# Refining a minibinder against a DUF982 protein

The surface this binder covers combines a row of helical arginines, a short methionine- and proline-containing loop, and a largely nonpolar helix interrupted by glutamate. It belongs to a DUF982 domain-containing protein from Rhizobiaceae. No experimental data stand behind the structures or binding outcomes described here; all are predictions.

The target, possibly one domain of the protein: MPWTIPLTVRLSNGLTHTFASVYEALDFLENEWPLRKGERYERAVRTCRRALNRMTPAAVAREAFIAACLEAGMPLVMASPSREPQGDSVKAAQRA

The starting 94-residue minibinder: MSLKELFEKLVEKKVKSYKEYGSKFPDPEVKKRLPKPGELYLDGPDDILSKEEKEEFVKFVENVSEKYSKDYGAELILDAIEEFFEELIKKRNQ

Co-folded model of the target and the binder:
């Protein structure tokens, strides 16, 4: 069950990952979550399962998953290609 | 009962519950998070709502979100949406 707008999160290991579906989010919640506790964690698991059973919209599961990520200290990040180290070089991106 | 009336009743129920039981969100980042325009794509139980009903419902959700976001954040809205679809599924799948 894909999301129209994917979600990019900075995981607890410092890497970023883009989630594109309810199934991917539920798989992460069940198998890779850093701590299996919290009101938003439990709600996200339940809501993703309900979405896969066609009892709630996928967008609701997406928002519940976002809340769980924020609760666990995994912020939303932009999938921006301009995210580079400050000490690098200044690109000619200004010509666009 | 119209879809708007059902949703508004569920929102009011959640507001009352949140006021009575101290339902403020503990995490400021979660409280500030609101669905952006276009992120409320109602794809799951799509066969419950027509295309026109989905468009109206998204507007209702956006209006309610703006009204209550300062005090309750997105989770009140998510609770109400979830209950709304539970009620619709029960009534229309009989």
């Amino acid at each position: 069950m894909p999301w129209t707008i994917p979600l990019t999160v900075r995981l607890s290991n410092g890497l970023t990952h883009t989630f594109a579906s309810v199934y991917e989010a539920l798989d992460f919640l069940e198998n890779e979550w850093p701590l299996r506790k919290g009101e938003r964690y439990e709600r996200a698991v339940r809501t993703c399962r309900r979405a896969l059973n066609r009892m709630t919209p996928a967008a609701v599961a997406r928002e519940a998953f976002i809340a769980a990520c924020l609760e666990a200290g995994m912020p939303l990040v932009m999938a921006s290609p301009s995210r580079e180290p400050q000490g690098d070089s200044v690109k000619a991106a200004q010509r666009a | 009962m119209s879809l708007k009336e059902l949703f508004e009743k569920l929102v009011e129920k959640k507001v009352k519950s949140y006021k009575e039981y101290g339902s403020k969100f503990p995490d400021p980042e979660v409280k500030k998070r609101l669905p952006k325009p276009g992120e409320l794509y109602l794809d799951g139980p799509d066969d419950i709502l027509s295309k026109e009903e989905k468009e109206e419902f998204v507007k209702f959700v956006e209006n309610v979100s703006e009204k209550y976001s300062k005090d309750y954040g997105a989770e009140l809205i998510l609770d109400a949406i979830e209950e709304f679809f539970e009620e619709l599924i029960k009534k229309r799948n009989q």

The binder meets this surface mainly through a long loop and its fourth helix. Each trial alters the working design, meaning the best sequence so far.

## The binder's long loop

In trial 1, p.Pro37Leu is predicted to outperform the starting design. Neither residue holds a steady target contact, so any benefit is presumably indirect, perhaps from a freer backbone. Elsewhere, binder Asp46 gains a salt bridge to target Arg54, and the backbone of binder Lys24 hydrogen-bonds to target Arg40. Leu37 is carried forward.

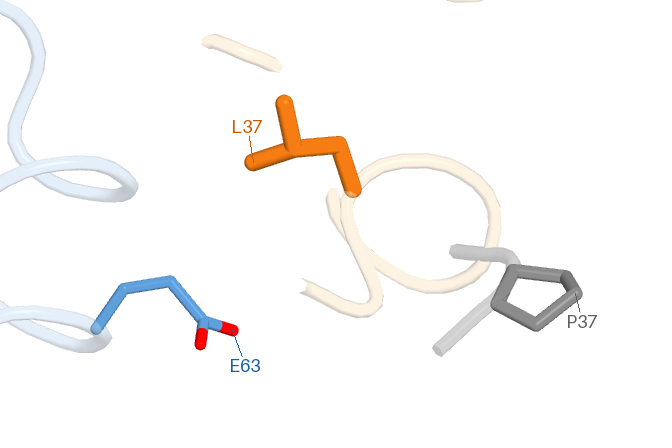
The p.Pro37Leu site, with the old side chain gray, the new one orange and target Glu63 blue. These views use one predicted model apiece and draw its polar contacts as dashes; only those that persist from model to model count as bonds in the text.

The p.Tyr41Leu variant of trial 2 probably binds about as strongly as the working design, by prediction. The binder's tyrosine only grazes target Thr4 and Ala59, whereas leucine rests against target Pro57 and Ala59. However, the binder shifts and gives up packing on target Glu63 and Leu70, which may cancel the gain. Tyr41 stays.

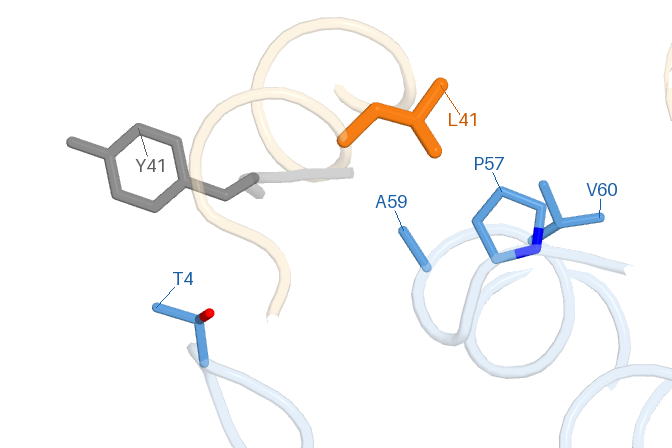
The p.Tyr41Leu site beside target Thr4, Pro57, Ala59 and Val60.

With p.Pro35His in trial 3, the binder is expected to hold the target far less avidly. Binder Pro35 lies against target Glu63, and the variant cannot be placed reliably. The compact, rigid proline ring may both fit this spot and shape the loop, and it is retained.

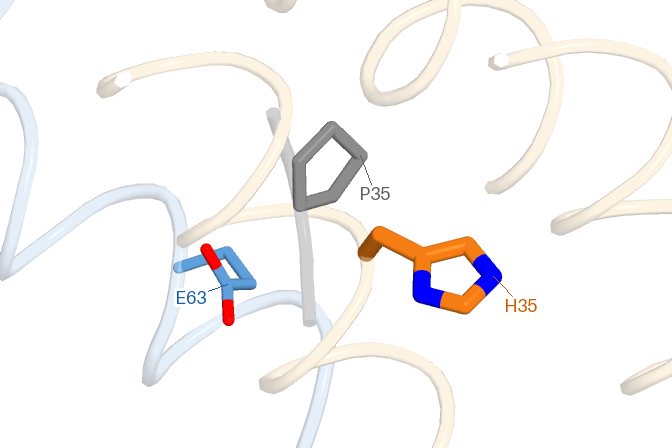
The p.Pro35His substitution overlaid on the earlier pose, near target Glu63.

Set against the working design, p.Leu40Ile in trial 4 is computed roughly to match it. Binder Leu40 touches target Arg62, while isoleucine touches target Ala59 instead. This looks like an even trade between similar side chains, and Leu40 remains.

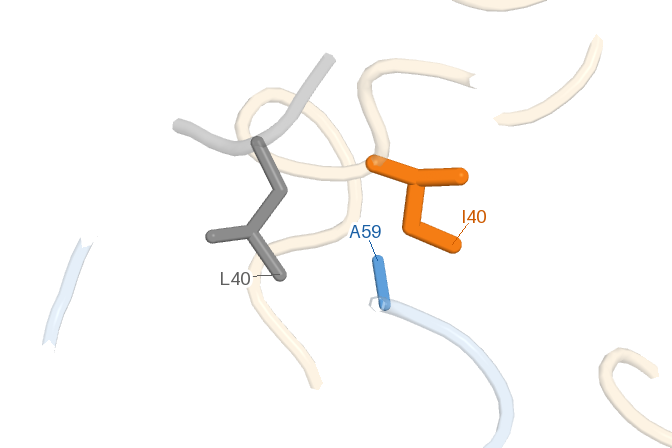
The p.Leu40Ile site beside target Ala59.

Trial 5 combines p.Arg33Asn, p.Asp43Ile and p.Pro45Trp, and predicted binding is far weaker. Originally, binder Arg33 pairs with target Glu63, binder Asp43 shares a backbone hydrogen bond with target Ala58, and binder Pro45 nestles against the target loop from Arg54 to Pro57. No dependable complex emerges for the variant, which is dropped. Lost charge pairing or tryptophan's bulk could be responsible.

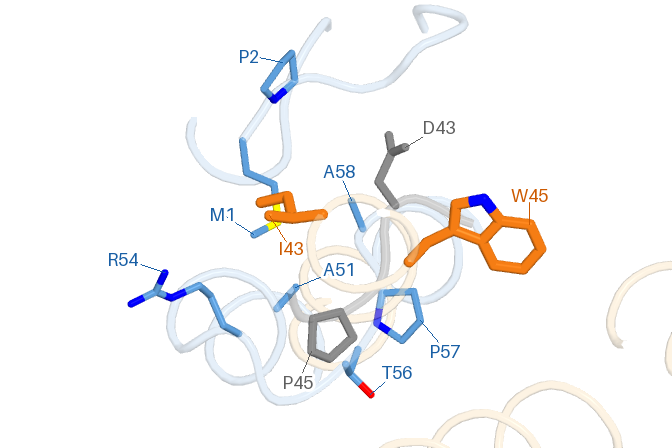
The p.Pro45Trp and p.Asp43Ile substitutions on the earlier pose, near target Arg54, Thr56, Pro57 and Ala58.

## Around the target's arginines

With p.Glu75Trp and p.Asp79Tyr in trial 6, the modelled binder may well bind far less avidly. The original helix 4 acids form salt bridges with target Arg40 and Arg43, respectively. Bulky, neutral rings cannot replace that pairing, which may explain why the variant finds no convincing orientation. The acids stay.

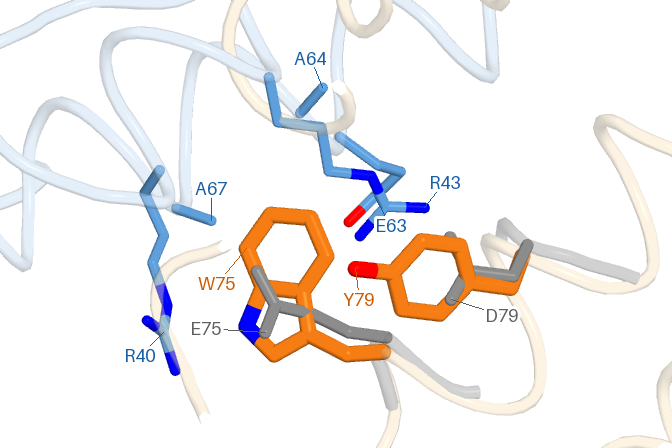
The p.Glu75Trp and p.Asp79Tyr substitutions on the earlier pose, near target Arg40, Arg43 and Glu63.

In trial 7, the set p.Phe25Glu, p.Asp27Lys and p.Asp46Trp is predicted to underperform the working design by a wide margin. Beforehand, binder Phe25 leans on target Arg40, binder Asp27 skims target Leu70 and Glu71, and binder Asp46 pairs with target Arg54. The variant's placement is uncertain, and it is discarded. Removing aromatic packing and a salt bridge together is a plausible cause.

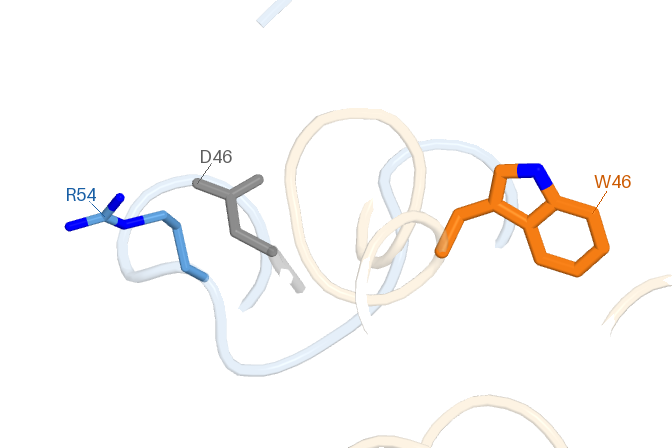
The p.Asp46Trp substitution on the earlier pose, near target Arg54.

The p.Tyr41Arg and p.Asp79Pro variant of trial 8 is computed to bind far less strongly. Binder Tyr41 has only glancing contacts, but binder Asp79 pairs with target Arg43. Proline removes that charge and may distort helix 4, while arginine adds positive charge near an already basic surface. No trustworthy pose is available to test these explanations, and neither substitution is kept.

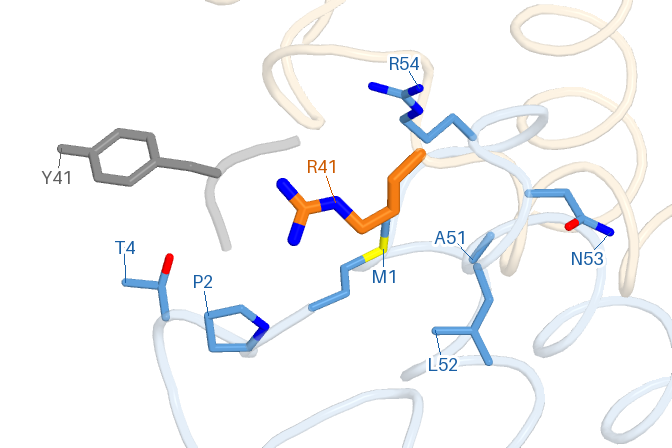
The p.Tyr41Arg substitution on the earlier pose, near target Thr4, Asn53 and Arg54.

With p.Ser69Gly, p.Glu75Asp and p.Ile89Asn in trial 9, the binder is expected to bind far more avidly. Where binder Glu75 pairs with target Arg40 alone, the shorter aspartate also engages target Arg43, through a salt bridge and a backbone hydrogen bond. Binder Asn89 preserves isoleucine's packing on target Met55 and adds a hydrogen bond to its backbone. Binder position 69, in helix 3, has no steady contact either way. The richer polar network probably outweighs losses elsewhere, including the bridge to target Arg54. All three substitutions are carried forward.

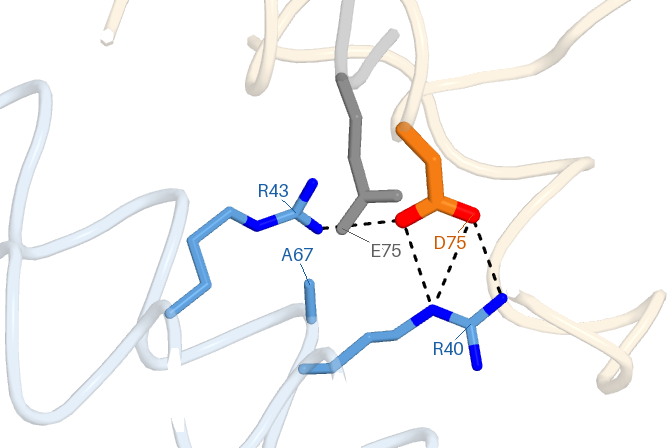
The p.Glu75Asp site beside target Arg40, Arg43 and Ala67.

Trial 10 brings p.Leu37Val, p.Leu40Val and p.Leu78Phe, predicted to fall far short of the new working design. Binder Leu37 and Leu40 now both reach target Ala59, which the shorter valines fail to do. Binder Leu78 lies against target Arg43 and Glu63, whereas phenylalanine meets Val60 and Glu63 on the target. Looser loop packing or the larger ring could be at fault, so the cause stays open. The leucines remain.

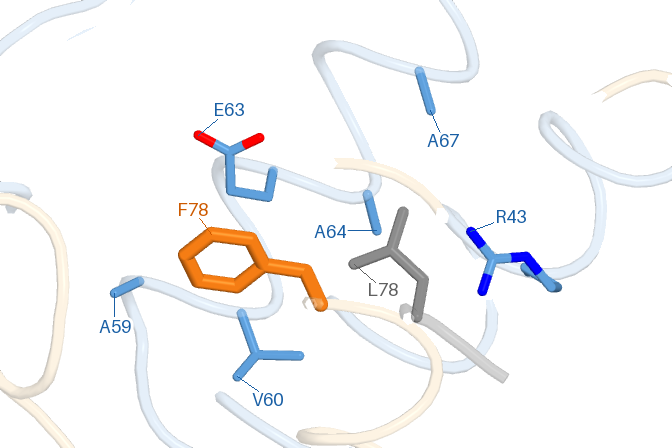
The p.Leu78Phe site among target Arg43, Val60, Glu63 and Ala64.

The p.Asp75Glu variant of trial 11 probably binds far less strongly, according to the prediction. Binder Asp75 engages target Arg40 and Arg43, and lengthening it by one methylene leaves no reliable pose. This reversal isolates part of trial 9. Glutamate is workable in earlier designs, but in this sequence the shorter reach appears important, and Asp75 stays.

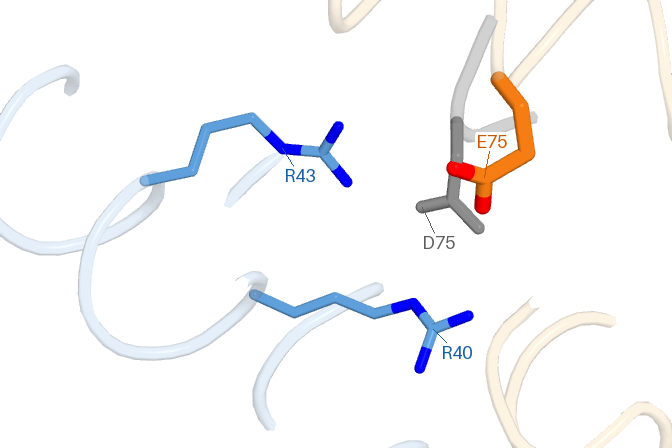
The p.Asp75Glu substitution on the earlier pose, near target Arg40 and Arg43.

With p.Phe25Tyr in trial 12, the modelled binder may well bind much as before. Either ring sits against target Glu39, Arg40 and Arg43, and tyrosine adds a hydrogen bond to that last arginine. Binder Ile48 meanwhile loses contact with target Met55 and Thr56, possibly offsetting the new bond. Phe25 is retained.

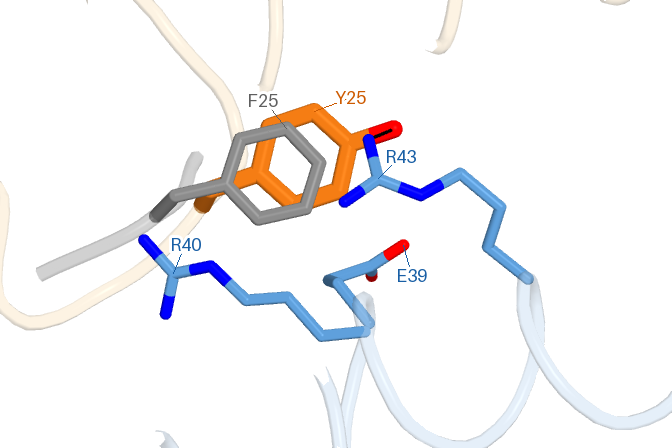
The p.Phe25Tyr site beside target Glu39, Arg40 and Arg43.

## The nonpolar surface and its rim

In trial 13, p.Leu34Ile, p.Gly44Ile and p.Phe85Leu together are computed to underperform the working design. Binder Phe85 covers target Thr56 and Pro57, which leucine merely brushes. Binder Ile44 gains packing on target Pro57, while binder position 34 loses a faint contact with target Glu63. The broad ring may be worth more than the added packing, though it is not tested alone. The set is dropped.

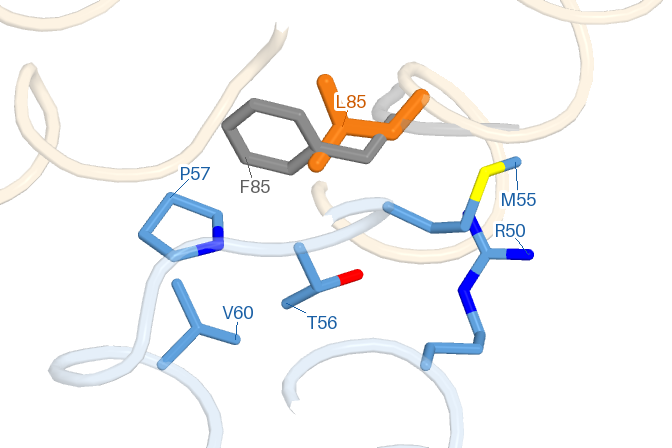
The p.Phe85Leu site among target Arg50, Met55, Thr56 and Pro57.

The p.Ala74Leu and p.Ala80Ile variant of trial 14 is predicted to bind more strongly. Neither helix 4 alanine has a steady target contact, nor does the new Ile80, but binder Leu74 reaches target Ala67. Binder Glu29 also gains packing on target Leu70, and binder Arg33 bonds to the backbone of target Ala96. Covering a small nonpolar residue with leucine plausibly helps, although Ile80 could contribute indirectly. Both are carried forward.

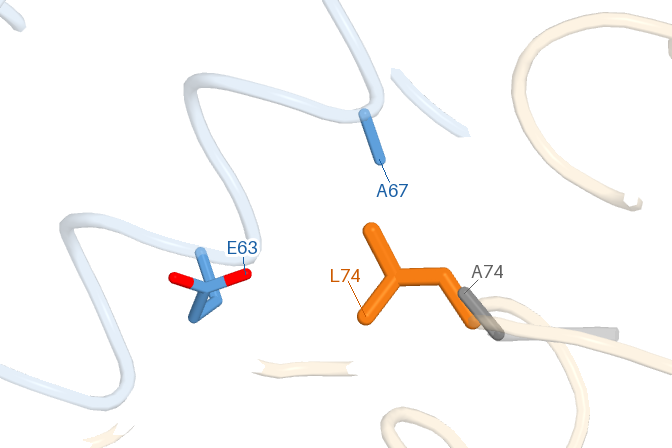
The p.Ala74Leu site beside target Glu63 and Ala67.

With p.Lys36Ser, p.Leu37Tyr and p.Leu40Phe in trial 15, the binder is expected to bind less avidly. Binder Lys36 hydrogen-bonds through its backbone to target Glu63 and also bonds to the backbones of target Gln94 and Ala96; serine scarcely reaches the glutamate. Binder Tyr37 loses leucine's contact with target Ala59. Binder Phe40 gains packing on target Val60 and Glu63, apparently too little to compensate, and the set is rejected.

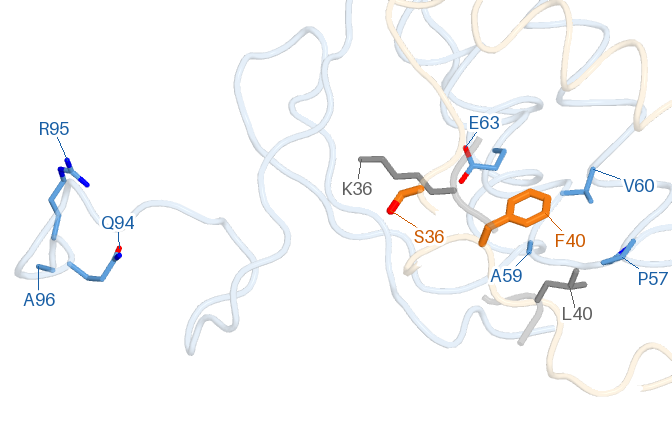
The p.Lys36Ser and p.Leu40Phe sites near target Val60, Glu63, Gln94 and Ala96.

Trial 16 combines p.Glu39Asp, p.Ile48Phe and p.Glu82Arg, predicted to trail the working design badly. Binder Glu39 has no steady contact, binder Ile48 fits against the target loop from Arg54 to Pro57, and binder Glu82 pairs with target Arg46 and Arg50. The variant cannot be positioned with confidence and is not kept. Charge repulsion is a likely contributor, and phenylalanine may also crowd the loop.

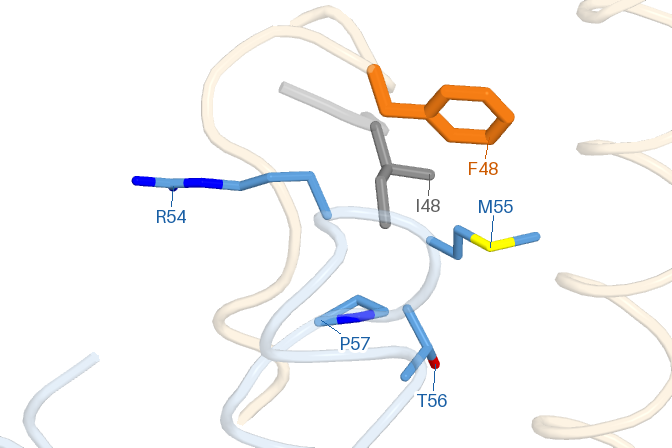
The p.Ile48Phe substitution on the earlier pose, near target Arg54, Met55, Thr56 and Pro57.

## The whole interface

The best design comes from trial 14 and carries p.Pro37Leu, p.Ser69Gly, p.Ala74Leu, p.Glu75Asp, p.Ala80Ile and p.Ile89Asn. Its interface is modelled with confidence, and it is predicted to bind far better than the starting design.

Its sequence: MSLKELFEKLVEKKVKSYKEYGSKFPDPEVKKRLPKLGELYLDGPDDILSKEEKEEFVKFVENVSEKYGKDYGLDLILDIIEEFFEELNKKRNQ

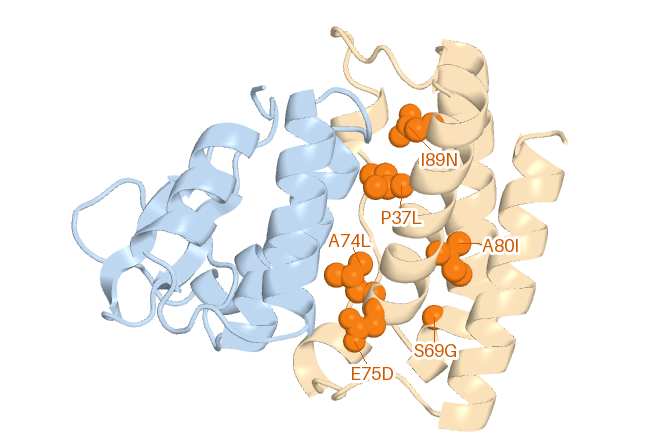
The whole complex, with the target pale blue, the binder pale orange and side chains that differ from the start as orange spheres.

Against this target, the predictions favor an acidic helix face: binder Asp75, Asp79, Glu82 and Glu86 opposite target Arg40, Arg43, Arg46 and Arg50. The evidence is clearest for the short aspartate at position 75. Alongside, they favor nonpolar binder residues at 74, 78 and 81 over the target helix from Val60 to Ala67. Binder Ile48 and aromatic Phe85 cover the target loop, while binder Asn89 bonds to its backbone.

In the binder's long loop, the favored pattern is an aromatic ring at 25, proline at 35, long basic side chains at 33 and 36, and leucine at 37. Isoleucine at 40 and leucine at 41 are tolerated without predicted gain. Though the evidence comes from combined substitutions, the predictions argue against removing or reversing the helix's interface acids, putting proline in that helix, shrinking binder Phe85, or adding bulky rings at binder positions 45, 48 and 78.